Nanobody replacements at the HigA interface

The target is killer suppression protein HigA from Alteromonas mediterranea: MNIQFISSELRELCNSKVNLENRFDTKTASILGRRLTQLAAAESLNEFSPEGSAPMKCSCDRNYSNLFKVPVGRDLNLTFTCDLTLASNDPNDWEKITSIKIEKIGSAKA

The starting binder is a nanobody, numbered sequentially along its chain: QVQLVESGGGSVQAGGSLRLSCAASGNTRSIKRMGWFRQGPGKEREGVASINLDWDMPYYTDSVKGRFTISQDNAKNTIYLQMNSLKPEDTAMYFCAGNKDALKGELIPSDYDYWGRGTQVTVSS

A model of the two together, with the target as the first chain:
């Protein structure tokens, strides 16, 4: 699917194995790089729903139905959004989500 | 400047196998994804397989899944396409390509920055 980034700096970071390894440890960088590659390769968000076929699962925020996260190891989340017009906390509707925006890589223990 | 050179094309009977190679030279550190595209007679160029070089993650078009395998040798800046169970419809000019942003389209030709000259693959029935 189409992957946008909230900033060009975040895009450049996510496209660089060396920079990811410098920003995070080698293990975390590998997980993050693979998660981003999996998102880019999918046709829609549907594969990553709780009932979806992919091993990687994303979850929708309890308060904002256009806000999603994927675990990156035990300590970080990859957080992304979709267009508000496609927002839904019903995973059956995620087949319509074919474009996302990466918002941040942040602590899972906030 | 990046140069991509394909090799391994040829003629084979249906059910046969071929292995394509693509060697990259020049500023190869800028390349984040490499892949194979093909163009049959009277058809538009289409994506076959690509690989994220950093994470060694392949992607395939549906018509070649289970028959073709893309791989890389980091030390040689080279990718390979092992083509098994070849069919007459696989007949095409095969092009190696590379791009600078691995998070763009996996098999979309317009997302690729560098192109080889191609190698012919012909599969007879």
């Amino acid at each position: 699917m189409n992957i946008q980034f909230i900033s060009s700096e975040l895009r450049e970071l996510c496209n660089s194995k060396v920079n990811l390894e410098n920003r995070f440890d080698t293990k975390t960088a590998s997980i993050l790089g693979r998660r981003l590659t999996q998102l880019a390769a999918a046709e829609s968000l549907n594969e990553f729903s709780p009932e979806g076929s992919a091993p990687m699962k994303c979850s929708c925020d309890r308060n904002y139905s256009n806000l999603f996260k994927v675990p990156v190891g035990r300590d970080l989340n990859l957080t992304f959004t979709c267009d508000l017009t496609l927002a839904s906390n019903d995973p059956n509707d995620w087949e319509k989500i074919t474009s996302i925006k990466i918002e941040k890589i942040g602590s899972a223990k906030a | 400047q990046v140069q991509l050179v394909e090799s391994g094309g040829g003629s084979v009977q249906a059910g046969g196998s071929l292995r394509l190679s693509c060697a990259a030279s020049g500023n190869t550190r800028s390349i984040k994804r490499m892949g194979w595209f093909r163009q049959g007679p009277g058809k538009e160029r289409e994506g076959v397989a690509s690989i994220n070089l950093d994470w060694d993650m392949p992607y395939y078009t549906d018509s070649v899944k289970g028959r073709f395998t893309i791989s890389q040798d980091n030390a040689k800046n080279t990718i390979y396409l092992q083509m098994n169970s070849l069919k007459p419809e696989d007949t095409a000019m095969y092009f190696c390509a590379g791009n600078k942003d691995a998070l763009k389209g996996e098999l979309i030709p317009s997302d690729y920055d560098y192109w080889g000259r191609g190698t012919q693959v012909t599969v007879s029935s």

Every structure and binding outcome described here is a computational prediction, not a measurement.

Q: What does Asn52Arg, in the nanobody's CDR2 loop, do to the starting design?

A: Predicted affinity is much lower. Asn52 hydrogen-bonds to Thr37 in a target helix, whereas the arginine variant cannot be placed reliably on the target. A long, charged side chain may not fit where the short amide sits. The starting design remains the current lead.

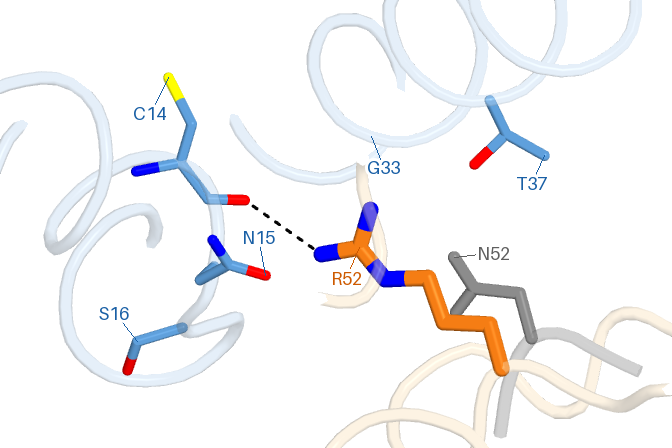
Asn52Arg near target Cys14, Asn15, Ser16, Gly33 and Thr37, with the old side chain gray, the new one orange and target residues blue. The close-ups each come from a single predicted structure, whose polar contacts are dashed; the text counts only contacts that most of the models share.

Q: How does Tyr59Leu, also in CDR2, compare with the current lead?

A: The predicted effect is positive. Both side chains rest against target Ala41, and leucine may suit that small, nonpolar surface better than a bulky phenol does. The contacts alone do not explain the gain, since binder Leu103 loses touch with target Cys14 and binder Glu106 no longer packs against Ala41. This variant becomes the current lead, and Leu59 is carried forward.

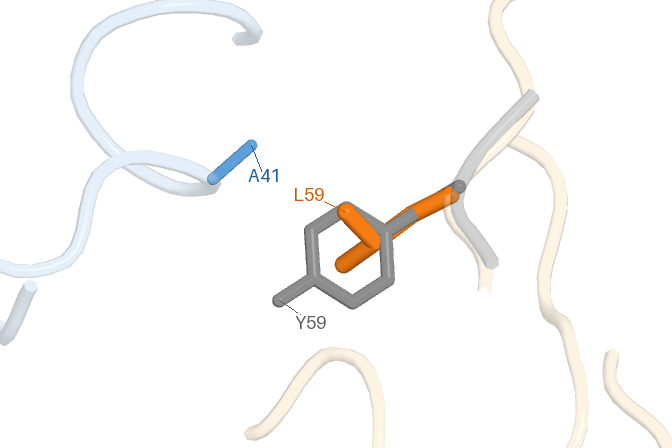
Tyr59Leu beside target Ala41.

Q: What follows from Asn52Tyr?

A: This variant has far lower predicted affinity. Tyrosine still touches target Thr37, but trades asparagine's hydrogen bond there for one to the backbone of target Cys14. The backbone of binder Trp55 also loses its hydrogen bond to target Arg34, suggesting that the ring disturbs how the loop sits.

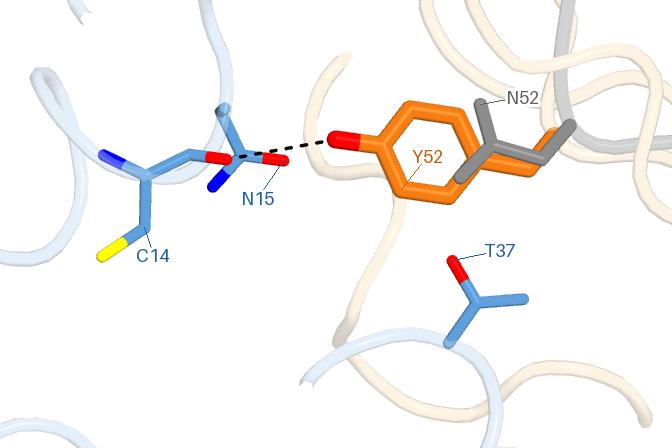
Asn52Tyr with target Cys14, Asn15 and Thr37.

Q: How does Trp55Phe, in CDR2, fare?

A: Predicted affinity is lower. Tryptophan lies across target Lys17, Ala29, Ser30 and Gly33, while its backbone bonds to Arg34. Phenylalanine keeps the Lys17, Ser30 and Gly33 contacts but loses Ala29 and the hydrogen bond. Small residues leave a helix surface open to a broad ring, and the larger indole probably covers it better.

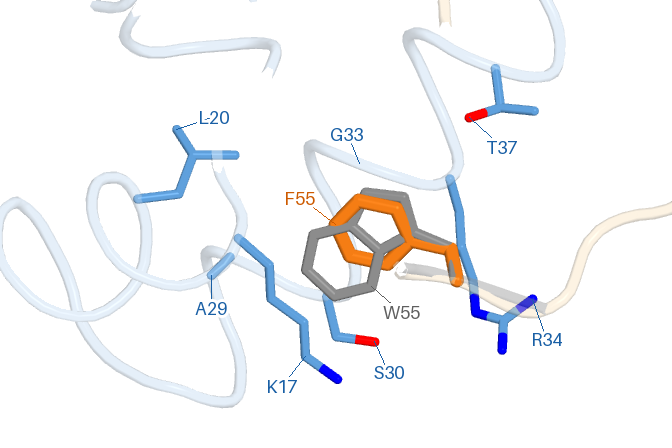
Trp55Phe among target Lys17, Leu20, Ala29, Ser30, Gly33, Arg34 and Thr37.

Q: What is the effect of Asp101Thr, in the nanobody's CDR3 loop?

A: The predicted effect is strongly negative. In the current lead, Asp101 forms a salt bridge with target Arg11 and a hydrogen bond with target Asn15. Threonine yields no dependable binding arrangement. It can form hydrogen bonds, but lacks the negative charge that this spot appears to need.

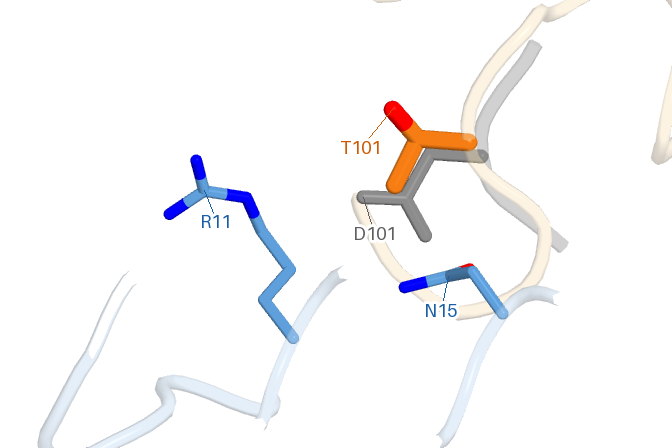
Asp101Thr next to target Arg11 and Asn15.

Q: What happens with Glu106Pro, further along CDR3?

A: Predicted affinity ends up much lower. Glutamate touches target Ala40, and proline touches both Ala40 and Ala41. Binder Asp54 gains a backbone hydrogen bond to target Lys17, while binder Met57 and Leu103 pick up target Gly33 and Cys14, respectively. However, the hydrogen bonds from binder Asn52 to target Thr37 and from binder Trp55 to target Arg34 both disappear. Proline's rigid ring may shift the nanobody at their expense.

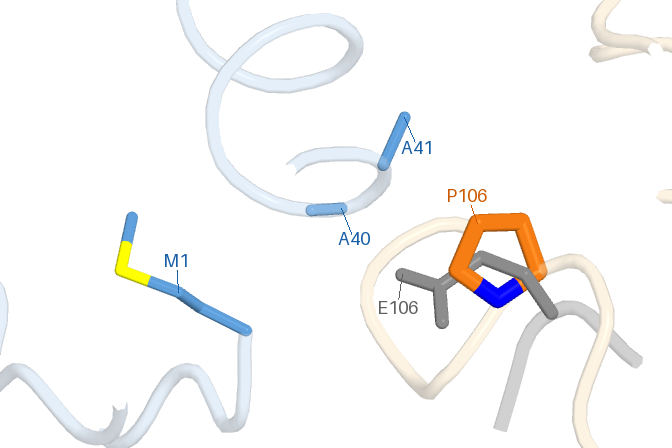
Glu106Pro with target Met1, Ala40 and Ala41.

Q: And Glu106Ile?

A: The effect on predicted affinity is negative, though less so than with proline. Isoleucine also adds target Ala41 to the Ala40 contact, and the same two CDR2 hydrogen bonds are lost. A nonpolar side chain looks a natural match for two alanines, but the extra packing does not seem to repay the losses elsewhere.

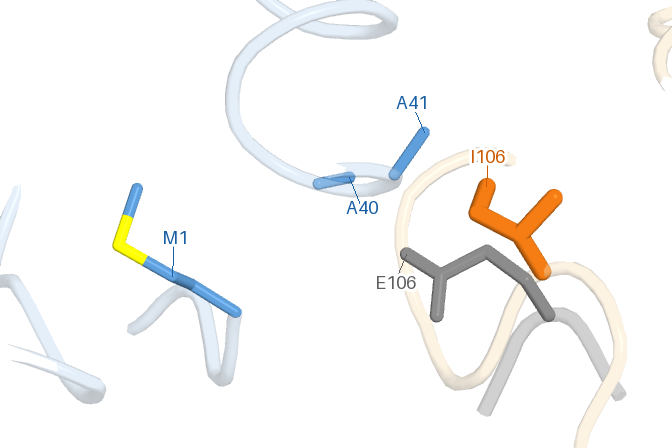
Glu106Ile with target Met1, Ala40 and Ala41.

Q: How does the CDR3 replacement Leu103Thr turn out?

A: Predicted affinity is far below that of the current lead. Leucine nestles against target Phe5, Asn15 and Leu36, a largely nonpolar patch where a strand meets helices. With threonine, the model finds no convincing complex. A shorter, polar side chain probably leaves this patch poorly filled.

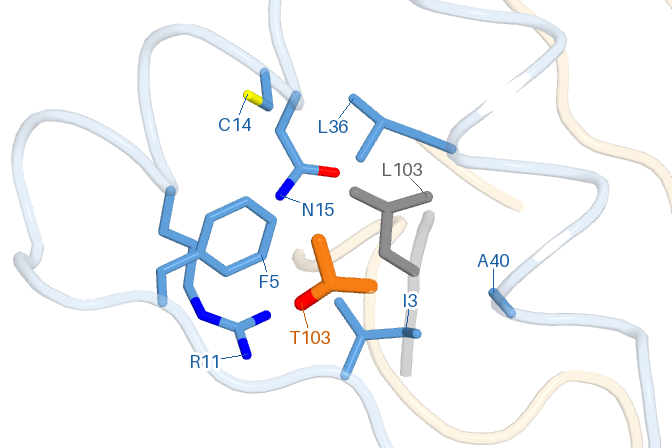
Leu103Thr, overlaid on the current lead's pose, with target Ile3, Phe5, Arg11, Cys14, Asn15, Leu36 and Ala40.

Q: What does Asp101Tyr do?

A: It has a large negative predicted effect. Tyrosine leans on target Arg11 but makes neither aspartate's salt bridge nor its hydrogen bond to target Asn15. The backbone of binder Lys100 gains a bond to Asn15, while binder Trp55 loses its bond to target Arg34. As with threonine, the missing charge is a likely cause.

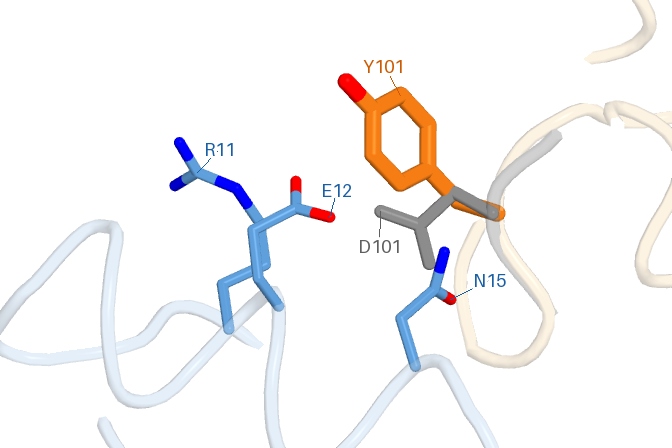
Asp101Tyr near target Arg11, Glu12 and Asn15.

Q: What is the outcome of Leu103Val?

A: Predicted affinity is again much lower. No trustworthy pose emerges to preserve leucine's contacts with target Phe5, Asn15 and Leu36. Valine is nonpolar, so threonine's hydroxyl is unlikely to be the whole problem. Both are shorter than leucine and branch right beside the backbone.

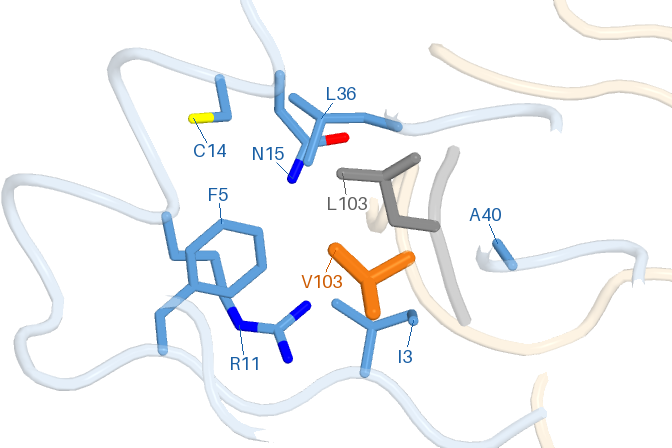
Leu103Val, overlaid on the current lead's pose, with target Ile3, Phe5, Arg11, Cys14, Asn15, Leu36 and Ala40.

Q: How does Asn52Ile compare?

A: The predicted effect is heavily negative. Isoleucine touches target Thr37 but has no polar side-chain group to bond with it. Binder Trp55, Leu103 and Glu106 gain contacts with target Leu20, Thr37 and Ala41, respectively. Meanwhile, binder Trp55 and Met57 lose their hold on target Arg34, and binder Leu59 leaves Ala41. Asparagine's hydrogen bond may help keep CDR2 in register.

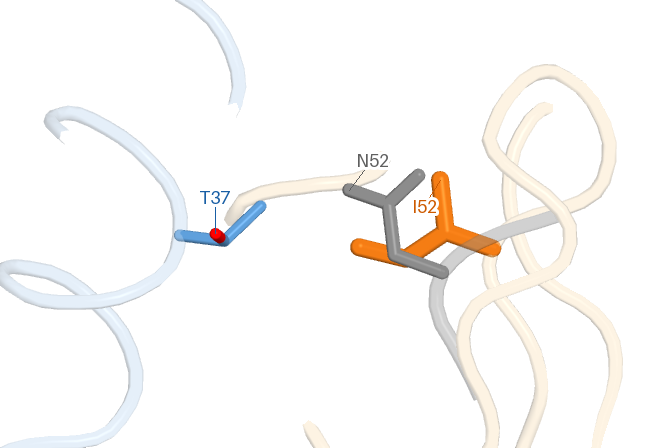
Asn52Ile beside target Thr37.

Q: What comes of Met57Tyr, in CDR2?

A: Predicted affinity is considerably lower. Like methionine, tyrosine packs against target Arg34 and Thr37, and binder Glu106 regains target Ala41. Yet the hydrogen bond from binder Trp55 to Arg34 is gone. Flexible methionine may mold itself to the helix in a way that a stiff ring cannot.

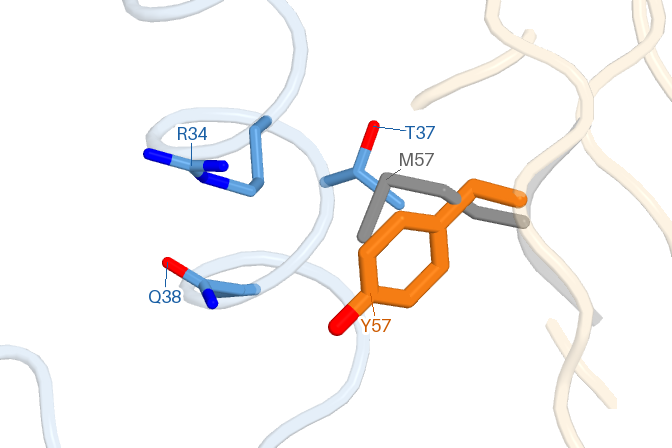
Met57Tyr with target Arg34, Thr37 and Gln38.

Q: What does Asn52Gln change?

A: This variant's predicted affinity is lower. Glutamine still touches target Thr37 but no longer hydrogen-bonds to it, and binder Trp55 adds packing against target Arg34. The amide is retained, so the extra methylene probably puts it out of position.

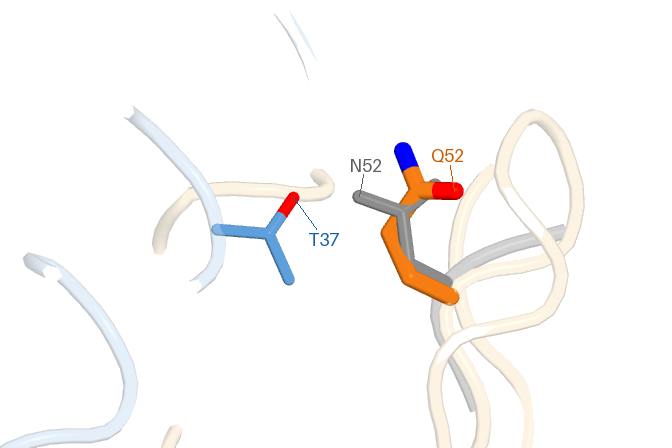
Asn52Gln beside target Thr37.

Q: How does Glu106Gly fare?

A: Its predicted effect is negative. Glutamate's contact with target Ala40 disappears, and glycine makes no lasting contact of its own. Since proline and isoleucine touch more of the target and also fall short, packing alone cannot explain the preference for glutamate. It may also help maintain the shape of CDR3.

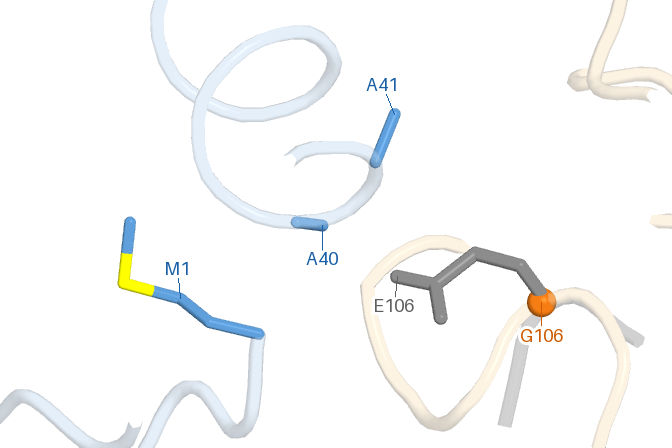
Glu106Gly with target Met1, Ala40 and Ala41.

Q: What about Asn52Glu?

A: Predicted affinity is lower than the current lead's. As with glutamine, the side chain touches target Thr37 without the hydrogen bond, and binder Trp55 gains packing against target Arg34. The similar outcomes suggest that reach and geometry matter more here than the added charge.

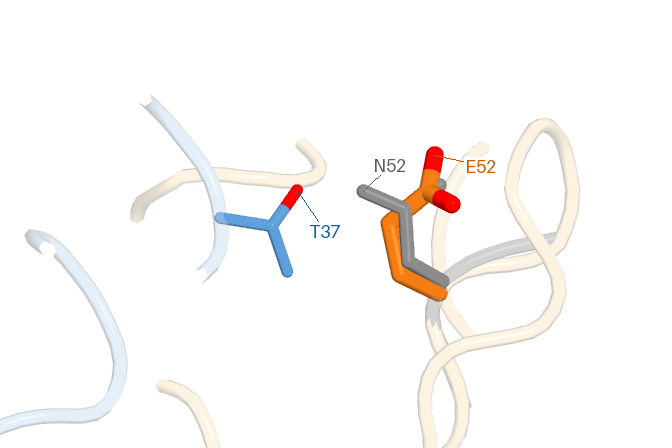
Asn52Glu beside target Thr37.

Q: What results from Leu59Pro?

A: The predicted effect is negative and large. Proline touches target Ala41 just as leucine does, so the contacts offer no explanation. Proline restricts the backbone and removes its amide hydrogen, which could strain this end of CDR2.

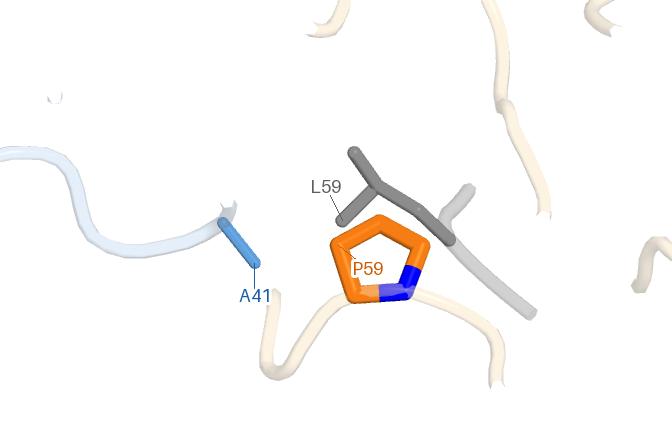
Leu59Pro beside target Ala41.

Q: How does Leu103Ile turn out?

A: Predicted affinity is far lower. Isoleucine keeps leucine's contacts with target Phe5, Asn15 and Leu36 and adds Ile3 and Cys14, so lost contacts are not the cause. The two are the same size, but isoleucine branches beside the backbone, like valine and threonine. The site seems to select for leucine's particular shape.

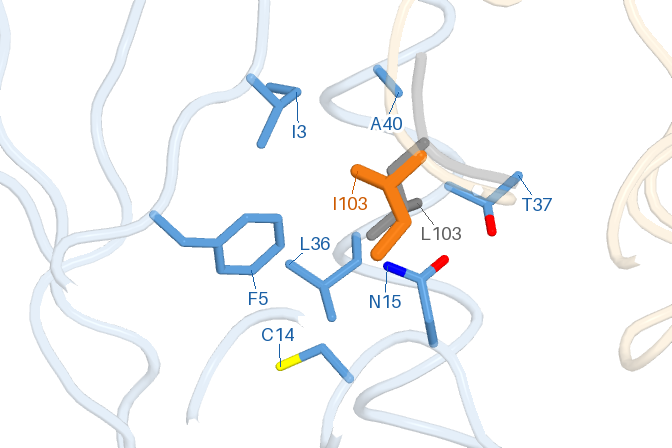
Leu103Ile among target Ile3, Phe5, Cys14, Asn15, Leu36, Thr37 and Ala40.

Q: What happens with Leu103Pro?

A: The variant shows a strongly negative predicted effect. Its position on the target is too uncertain to assign contacts. Proline probably cannot reach target Phe5 and Leu36 as leucine does, and it may also bend the loop that carries binder Asp101.

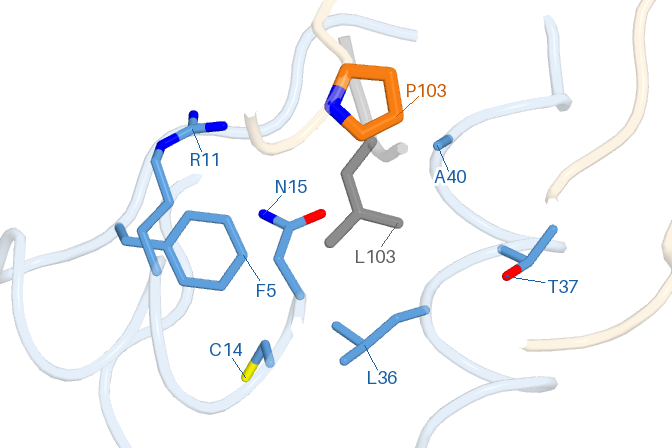
Leu103Pro, overlaid on the current lead's pose, with target Phe5, Arg11, Cys14, Asn15, Leu36, Thr37 and Ala40.

Q: What does Arg33Lys, in the nanobody's CDR1 loop, do?

A: Predicted affinity is higher. Arginine only grazes target Thr37, and lysine has no persistent contact with the target, while binder Leu103 regains target Cys14. The benefit may be indirect, with a slimmer side chain of the same charge letting CDR3 settle more closely. This variant becomes the current lead.

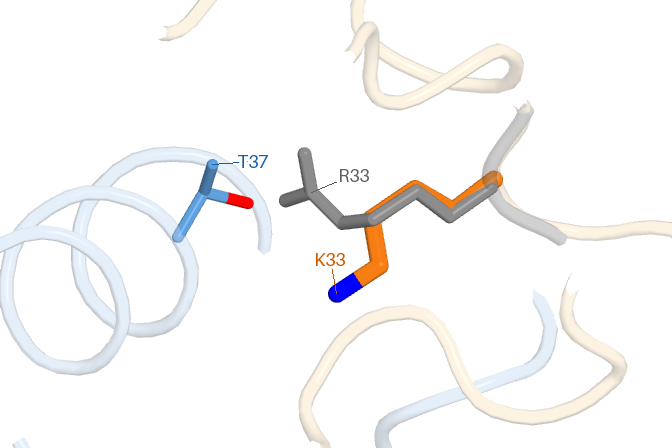
Arg33Lys near target Thr37.

The best design overall combines Tyr59Leu and Arg33Lys, and has a confidently modelled interface and higher predicted affinity than the start: QVQLVESGGGSVQAGGSLRLSCAASGNTRSIKKMGWFRQGPGKEREGVASINLDWDMPLYTDSVKGRFTISQDNAKNTIYLQMNSLKPEDTAMYFCAGNKDALKGELIPSDYDYWGRGTQVTVSS

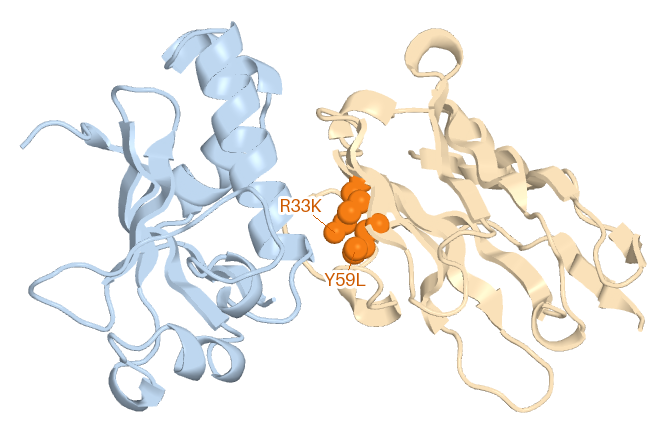
The whole final complex, with the target pale blue, the binder pale orange and the side chains that differ from the start as orange spheres.

In CDR3, the predictions favor a negatively charged aspartate at binder position 101, paired with target Arg11 and Asn15, with the backbone of binder Ala102 also bonding to Asn15. They favor leucine at 103 against target Phe5, Cys14, Asn15 and Leu36, and glutamate at 106 beside target Ala40 and Ala41.

In CDR2, they favor asparagine at 52 to hydrogen-bond with target Thr37, and tryptophan at 55 to cover target Lys17, Ala29, Ser30 and Gly33 while its backbone bonds to Arg34. Binder Asp54 also touches Lys17, though no variant tests it. Flexible methionine is preferred at 57 against target Arg34 and Thr37, leucine at 59 against target Ala41, and lysine at 33 in CDR1, at the edge of the interface.

The predictions argue against proline at binder positions 59, 103 and 106, longer or nonpolar side chains at 52, a smaller ring at 55, tyrosine at 57, loss of charge at 101 and branching beside the backbone at 103. Above all, they favor keeping the hydrogen bonds to target Thr37 and Arg34 and the salt bridge to Arg11 over adding more packing.